# Designing a minibinder against a Tumebacillus repeat protein

A phenylalanine lies in the target's binding site, its aromatic ring among small hydrophobic side chains and acidic residues on a largely helical surface. The target is a tetratricopeptide repeat protein from Tumebacillus, possibly just one domain of it.

Target sequence: MSLEKKKVKALDLMEVKDYANAITLFKTIIQSPEFDTFEEKHLVYQSLGVSYLEMHAFDDAISALKASLACSPEPIETADYVTLADTHSFLSVAYEEKSAFGFDPVEGVKGAIAWH

Starting binder: MDEKVEKALAKFFEEVEELKKFIKSAKSAEERKEIKKYFKKFAKFFAKLYKALGGYDKDRREILKAWLKLKMKVRFSA

Predicted complex (target, then binder):
Amino acid sequence: MSLEKKKVKALDLMEVKDYANAITLFKTIIQSPEFDTFEEKHLVYQSLGVSYLEMHAFDDAISALKASLACSPEPIETADYVTLADTHSFLSVAYEEKSAFGFDPVEGVKGAIAWH
Amino acid sequence: MDEKVEKALAKFFEEVEELKKFIKSAKSAEERKEIKKYFKKFAKFFAKLYKALGGYDKDRREILKAWLKLKMKVRFSA
């Protein structure tokens, strides 16, 4: 199955809230040799992070969302800025929820403020 | 919650479903180009709504999740 077909399948899994299988498929995509030259790598990492967040795997969600930021392209249009800002918003949610079961409320606030 | 914000929230989810239908039915390069054009305009609406939902963390989370899934459909569709 091509990387493009795997992406579509992973999205379908998220639509039916099968986040565990979506995570497995996203990790397969990331481990593929073709991923190094894949356009929109940041969207794959973002989607993995959100899937982890829905599973309450907060440390894994934070790691994936940071990877999304690290490979995000320079914003050119409003949609690019929204994409960058929504990653920061998910990171804020992950820190806030992790804080509810542990703590680091300062990092959560930093993530939420980034949308400003 | 402000009534205008409540109406915008309802409209957001309605437009998400309409765009999903458009993405699923699109066959031509022209239709896919129109989807991308509409999505850019919708991104501005999302950003304004997200800001207006300050203090409503549940609602912010819900539109953020719907936005991500829609973005993936636009970017990952053939």
């Amino acid at each position: 199955m091509s990387l493009e077909k795997k992406k579509v399948k992973a999205l379908d899994l998220m639509e039916v809230k099968d986040y565990a299988n979506a995570i497995t498929l996203f990790k397969t995509i990331i481990q593929s040799p073709e991923f190094d030259t894949f356009e929109e790598k940041h969207l794959v990492y973002q989607s993995l992070g959100v899937s982890y967040l829905e599973m309450h795997a907060f440390d894994d969600a934070i790691s994936a969302l940071k990877a999304s930021l690290a490979c995000s392209p320079e914003p050119i249009e409003t949609a690019d800025y929204v994409t960058l800002a929504d990653t920061h918003s998910f990171l804020s949610v992950a820190y806030e929820e992790k804080s509810a079961f542990g703590f680091d409320p300062v990092e959560g606030v930093k993530g939420a403020i980034a949308w400003h | 919650m402000d009534e205008k914000v409540e109406k915008a929230l309802a409209k957001f989810f309605e437009e998400v479903e309409e765009l999903k239908k458009f993405i699923k039915s699109a066959k031509s390069a022209e239709e896919r180009k129109e989807i991308k054009k509409y999505f850019k305009k919708f991104a501005k609406f999302f950003a304004k709504l997200y800001k207006a939902l300050g203090g409503y963390d549940k609602d912010r989370r819900e539109i953020l999740k719907a936005w991500l899934k829609l973005k993936m459909k636009v970017r990952f569709s053939a």

The 78-residue binder began with its third helix along the site, Leu64 and Leu68 against the target's Phe90, and its second helix near the target's Ala79 and Val82. Each design was made from the best design so far and compared with it. All structures and outcomes were computed, and none was measured experimentally.

## 1. Lys40 to Arg and Ala43 to Val

The prediction for Lys40 to Arg with Ala43 to Val was that binding went down. In the second helix, Lys40 had formed a salt bridge with the target's Glu77, and Ala43 had rested on its Ala79. The variant could not be placed reliably, so neither mutation could be singled out, and both were dropped.

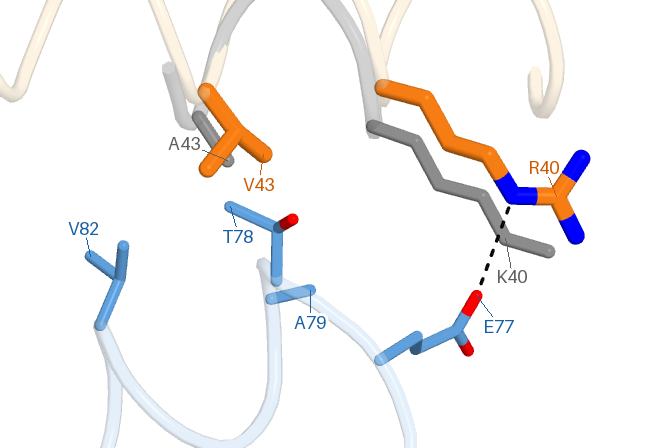
Lys40 to Arg and Ala43 to Val near target Glu77, Ala79 and Val82, with old side chains gray, new ones orange and target residues blue. These views use one predicted model apiece and draw its polar contacts as dashes; a bond that most other predictions lack is treated as absent in the text.

## 2. Leu64 to His

On this prediction, Leu64 to His would make binding weaker. The leucine had lain against the target's Asp86, Ser89 and Phe90, and with histidine the model found no convincing arrangement. A polar, rigid ring probably suited this partly hydrophobic spot poorly. Leucine stayed.

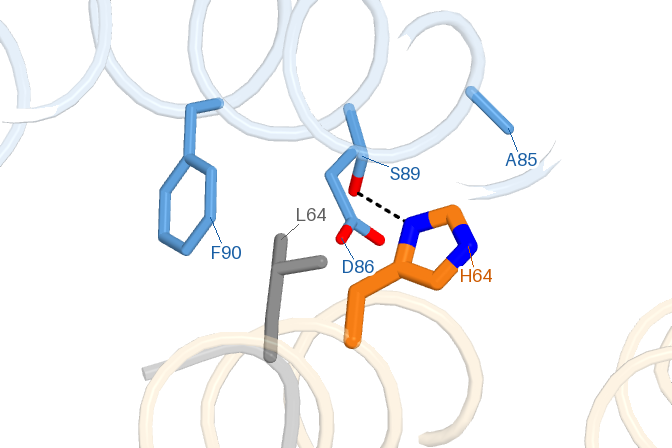
Leu64 to His beside target Asp86, Ser89 and Phe90.

## 3. Ala43 to Met and Lys58 to Arg

Ala43 to Met with Lys58 to Arg appeared favorable to binding in the model. Where alanine had touched only the target's Ala79, methionine also reached Val82, as a long, flexible hydrophobic side chain can. Position 58 made no lasting contact before or after, and the binder's Phe76 gained packing on the target's Glu40. Methionine was the likelier contributor, though it was not tested alone. Both mutations were carried forward.

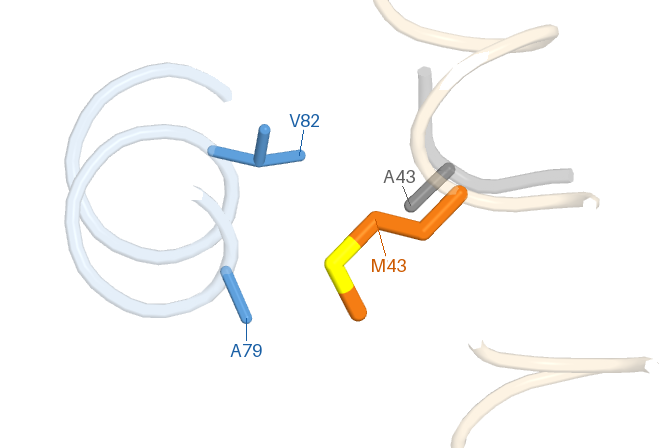
Ala43 to Met beside target Ala79 and Val82.

## 4. Arg75 to His

Predicted binding after Arg75 to His was worse than that of the best design so far. Near the end of the third helix, arginine had lain against the target's Leu43 and Glu40, forming a salt bridge with the latter. Histidine, shorter and mostly uncharged, kept only Leu43, and the binder's Met72 lost the target's Phe26. The missing charge pair plausibly mattered in this setting, so arginine remained.

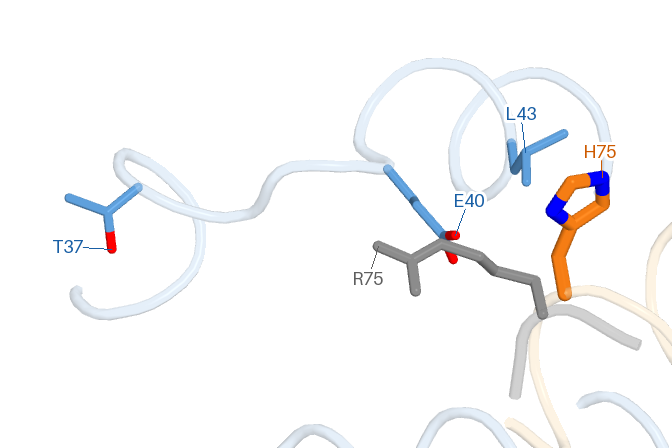
Arg75 to His near target Glu40 and Leu43.

## 5. Asp57 to Gly and Lys69 to Leu

The variant with Asp57 to Gly and Lys69 to Leu may well bind more tightly, according to the calculation. Asp57 had sat close to the target's Glu96, and glycine removed that meeting of negative charges. Lys69 had touched the target's Leu11, whereas leucine settled against Met14 and Glu15. The binder's Arg61 also gained a salt bridge to the target's Glu54. Less repulsion or better hydrophobic packing could each have helped, and both mutations were kept.

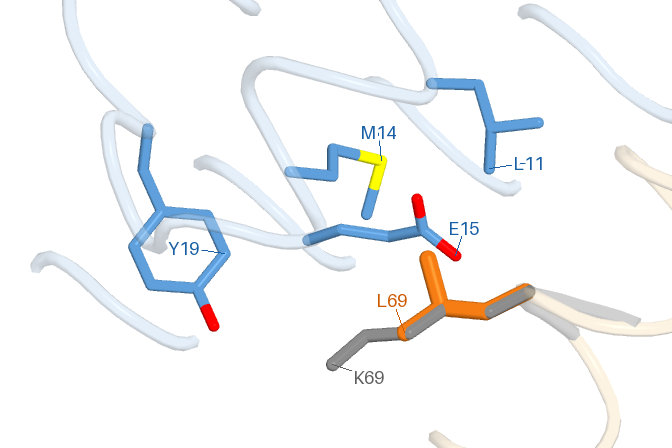
Lys69 to Leu near target Leu11, Met14 and Glu15.

## 6. Ala47 to Val and Arg61 to Tyr

For Ala47 to Val with Arg61 to Tyr, computed binding went up. Valine reached the target's Val82, where alanine had made no regular contact. Arg61 had paired with the target's Glu54 and Glu97 and touched Val93. Tyrosine gave up those salt bridges but hydrogen-bonded to Glu54 and packed against it, Phe90 and Val93. A ring with a polar tip seemed suited to this border between hydrophobic and acidic surface. The binder's Met43 and Phe46 also gained packing, while Tyr50, Leu68 and Leu69 lost some. The pair was retained.

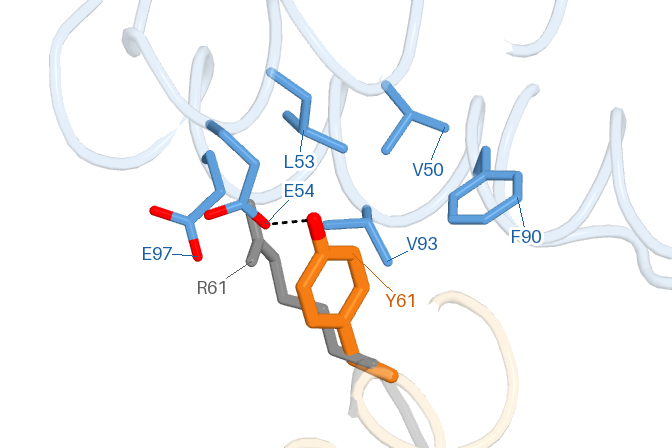
Arg61 to Tyr among target Glu54, Phe90, Val93 and Glu97.

## 7. Lys51 to Leu and Leu68 to Tyr

Lys51 to Leu with Leu68 to Tyr would, on this prediction, make binding far weaker. Position 51 lost its contact with the target's His116. Tyr68 kept leucine's partners on the target, Gln46, Val50 and Phe90, and added hydrogen bonds to the side chain and backbone of Ser47. However, the binder's Met43 lost the target's Thr78, and Phe46 and Val47 both came off Val82. The larger ring may have levered the second helix away, although Leu51 could also have been responsible. Neither was kept.

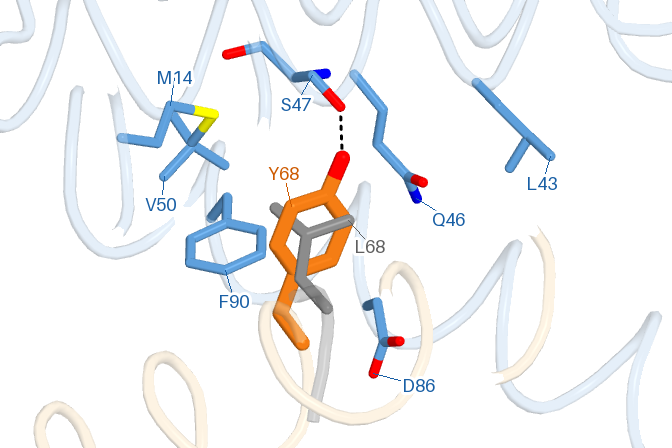
Leu68 to Tyr among target Gln46, Ser47, Val50 and Phe90.

## 8. Phe46 to Tyr

Phe46 to Tyr was predicted to favor binding. The ring stayed on the target's Val82 and now also met Asp86, to which the new hydroxyl hydrogen-bonded. The binder's Trp67 and Lys71 gave up their polar bonds to Asp86, and Lys71 also lost its bond to the target's Gln46. Meanwhile Leu68 and Lys71 gained packing on the target's Ser47 and Leu43, respectively. This mutation stood alone, so the gain was its own, probably from satisfying the carboxylate while preserving the ring's packing. It was carried forward.

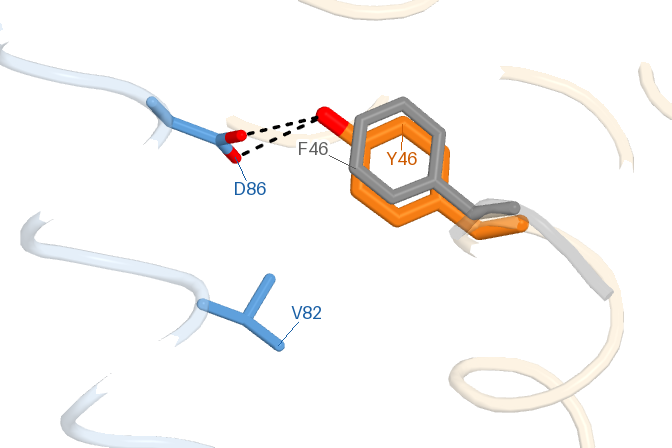
Phe46 to Tyr beside target Val82 and Asp86.

## 9. Leu64 to Met and Arg75 to His

After Leu64 to Met and Arg75 to His, modelled binding was about on par with the best design so far. Methionine kept the target's Ser89 and Phe90 but lost Asp86. Arg75 had by now only grazed the target's Glu40 and Leu43, and histidine packed against both. Unlike in design 4, there was no salt bridge to lose, which may explain the difference, though the two mutations could have offset each other. Neither was adopted.

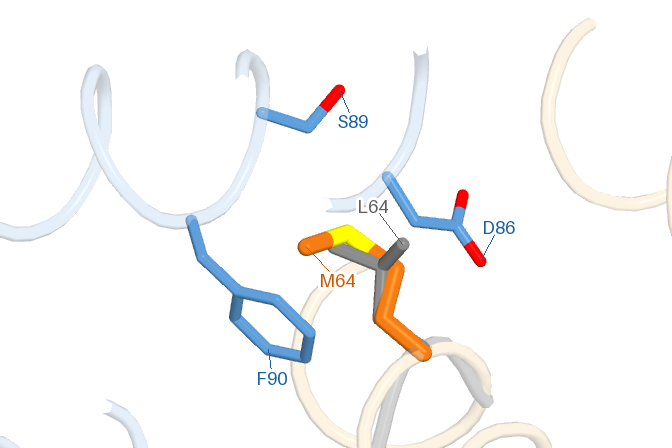
Leu64 to Met beside target Asp86, Ser89 and Phe90.

## 10. Tyr50 to Asp and Leu69 to Ser

With Tyr50 to Asp and Leu69 to Ser, the binder was expected to bind less tightly. Aspartate lost tyrosine's hydrogen bond to the target's Ser89, although the binder's Arg60 picked one up there. Ser69 traded packing on the target's Met14 for a hydrogen bond to Glu15, and the binder's Val47 slipped off Val82. The new polar bonds apparently did not repay the loss of larger side chains, and both mutations were discarded.

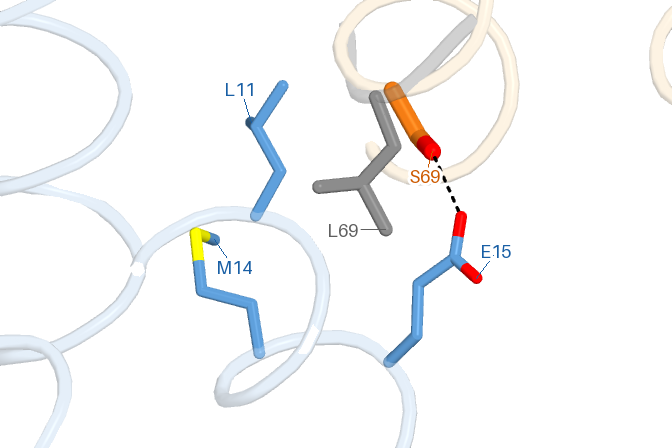
Leu69 to Ser near target Leu11, Met14 and Glu15.

## 11. Met43 to Gln and Arg75 to Tyr

Met43 to Gln with Arg75 to Tyr left computed binding essentially flat. Glutamine, similar in length to methionine, kept the target's Ala79 and Val82 but lost Thr78, suggesting that reach mattered more here than strict hydrophobicity. Tyr75 only brushed the target's Leu43 and Ala79, a contact as marginal as arginine's had been. The best design so far stood.

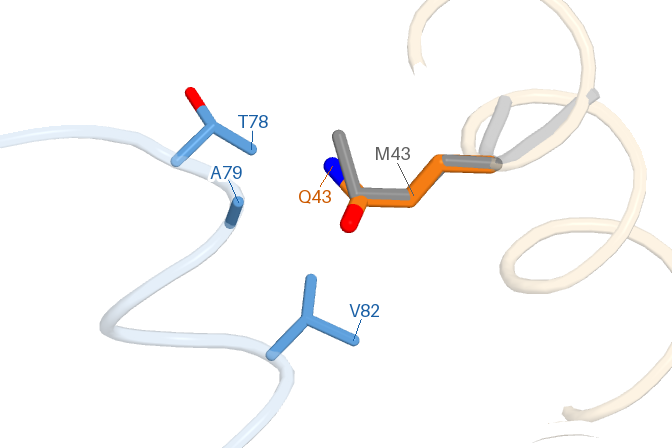
Met43 to Gln beside target Thr78, Ala79 and Val82.

## 12. Lys65 to Val and Lys71 to Met

The model had Lys65 to Val with Lys71 to Met making binding much weaker. Lys65 had lain on the target's Val50 and formed a salt bridge with Glu54, while Lys71 had touched Leu43 and hydrogen-bonded to Thr83. Neither replacement could make such polar bonds, but no trustworthy complex emerged to show which loss mattered. Both lysines stayed.

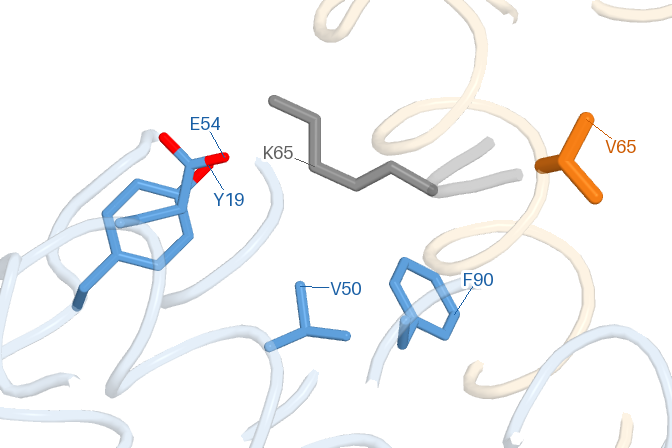
Lys65 to Val, laid onto the earlier design's pose, near target Val50, Glu54 and Phe90.

## 13. Arg58 to Glu and Lys65 to Phe

Arg58 to Glu with Lys65 to Phe looked strongly unfavorable to predicted binding. Arg58 had only skimmed the target's Trp115, whereas phenylalanine at 65 removed the charge that had paired with the target's Glu54. Added negative charge near an acidic surface may also have hurt. The variant's placement was too uncertain to read new contacts, and it was set aside.

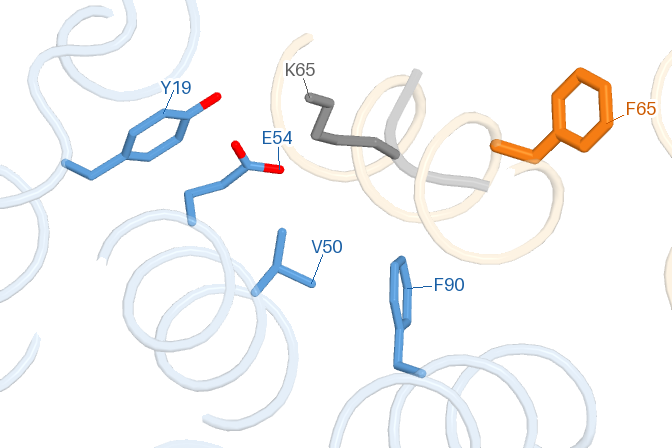
Lys65 to Phe, laid onto the earlier design's pose, near target Tyr19, Val50 and Glu54.

## 14. Gly55 to Thr and Lys65 to Phe

Following Gly55 to Thr and Lys65 to Phe, modelled binding was far worse than that of the best design so far. Again no dependable complex formed. Gly55 lay in a loop with no persistent target contact, though threonine might have strained that turn. Losing Lys65, and with it the salt bridge to the target's Glu54, was common to designs 12 through 14, making it the leading suspect. Neither mutation was kept.

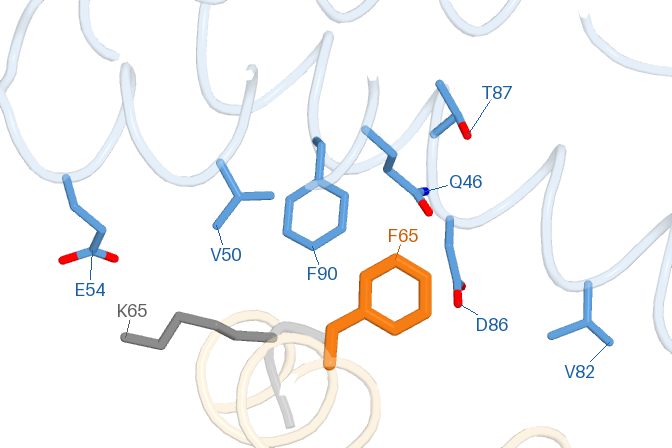
Lys65 to Phe, laid onto the earlier design's pose, with target Gln46, Val50, Glu54, Asp86 and Phe90.

## 15. Lys71 to Phe and Ala78 to Val

The variant carrying Lys71 to Phe and Ala78 to Val was computed to bind more tightly. Phenylalanine gave up lysine's hydrogen bond to the target's Thr83, kept Leu43 and added Ala79, a hydrophobic pairing well suited to a ring. The terminal residue 78 made no sustained contact in either form. The binder's Lys65 gained packing on the target's Glu54, while Val47 lost Val82. Phe71 was the more plausible source of the gain, and both mutations were carried forward.

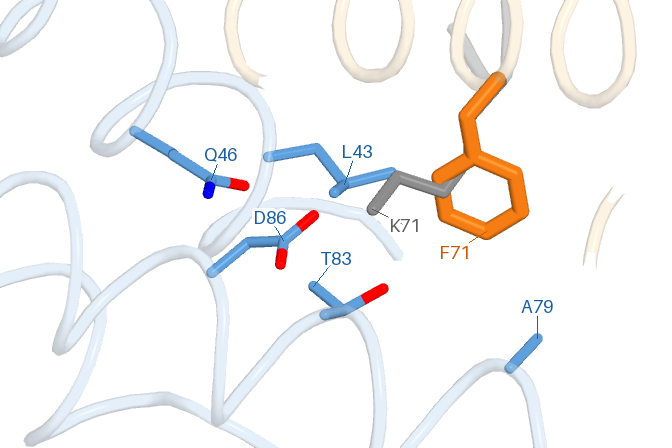
Lys71 to Phe near target Leu43, Ala79 and Thr83.

## 16. Tyr46 to Ala and Lys65 to Arg

For Tyr46 to Ala with Lys65 to Arg, predicted binding fell sharply. Alanine lost all of tyrosine's contacts with the target's Val82 and Asp86. Arg65 kept the salt bridge to the target's Glu54 and hydrogen-bonded to Tyr19, but left Val50 and approached the positively charged Lys17. The binder's Leu68 also lost the target's Ser47. Either mutation could have been costly, and both were rejected.

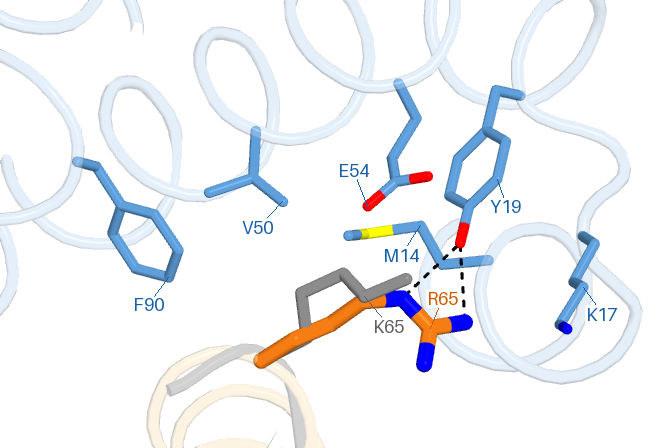
Lys65 to Arg near target Lys17, Tyr19, Val50 and Glu54.

## What this target wants from a binder

Design 15 was the best overall, with a confidently modelled interface and far better predicted binding than the start. It carried Met43, Tyr46, Val47, Gly57, Arg58, Tyr61, Leu69, Phe71 and Val78.

Final binder: MDEKVEKALAKFFEEVEELKKFIKSAKSAEERKEIKKYFKKFMKFYVKLYKALGGYGRDRYEILKAWLLLFMKVRFSV

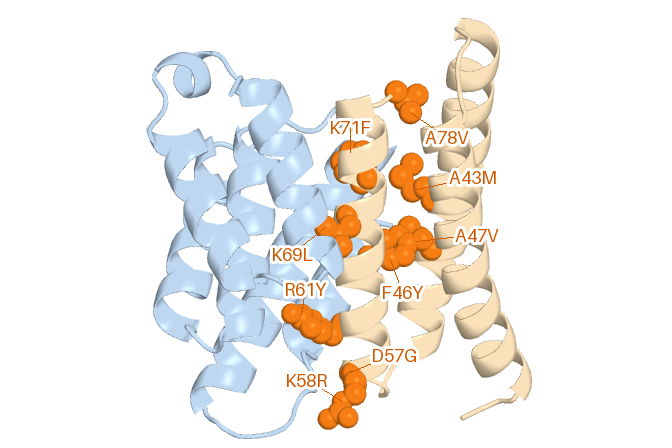
The final complex, with the target pale blue, the binder pale orange and side chains that differ from the start as orange spheres.

The predictions favored a hydrophobic stripe along the binder's third helix: leucines at 64 and 68 against the target's surface from Gln46 and Val50 to Phe90, leucine at 69 on Met14, and phenylalanine at 71 over Leu43 and Ala79. The binder's Met72 and Phe76 extended it to the target's Leu11. On the second helix, they favored a long side chain at 43 reaching the target's Ala79 and Val82.

Where hydrophobic surface met an acid, the favored designs used side chains that both packed and bonded: Tyr46 for the target's Val82 and Asp86, Tyr61 for Phe90 and Glu54, and Lys65 for Val50 and Glu54. Of these, only Tyr46 was tested alone. In the final model, the binder's Lys20 and Lys73 also paired with the target's Glu15, and Arg75 with Glu40, though Arg75 seemed to matter only when that bridge formed.

The predictions argued against histidine at 64. Less directly, since the mutations came in pairs, they argued against replacing Lys65, enlarging Leu68, shrinking Tyr46, Tyr50 or Leu69, and leaving an acid at 57 beside the target's Glu96. New hydrogen bonds accompanied a predicted gain when the surrounding packing largely held, and did not rescue designs that gave it up.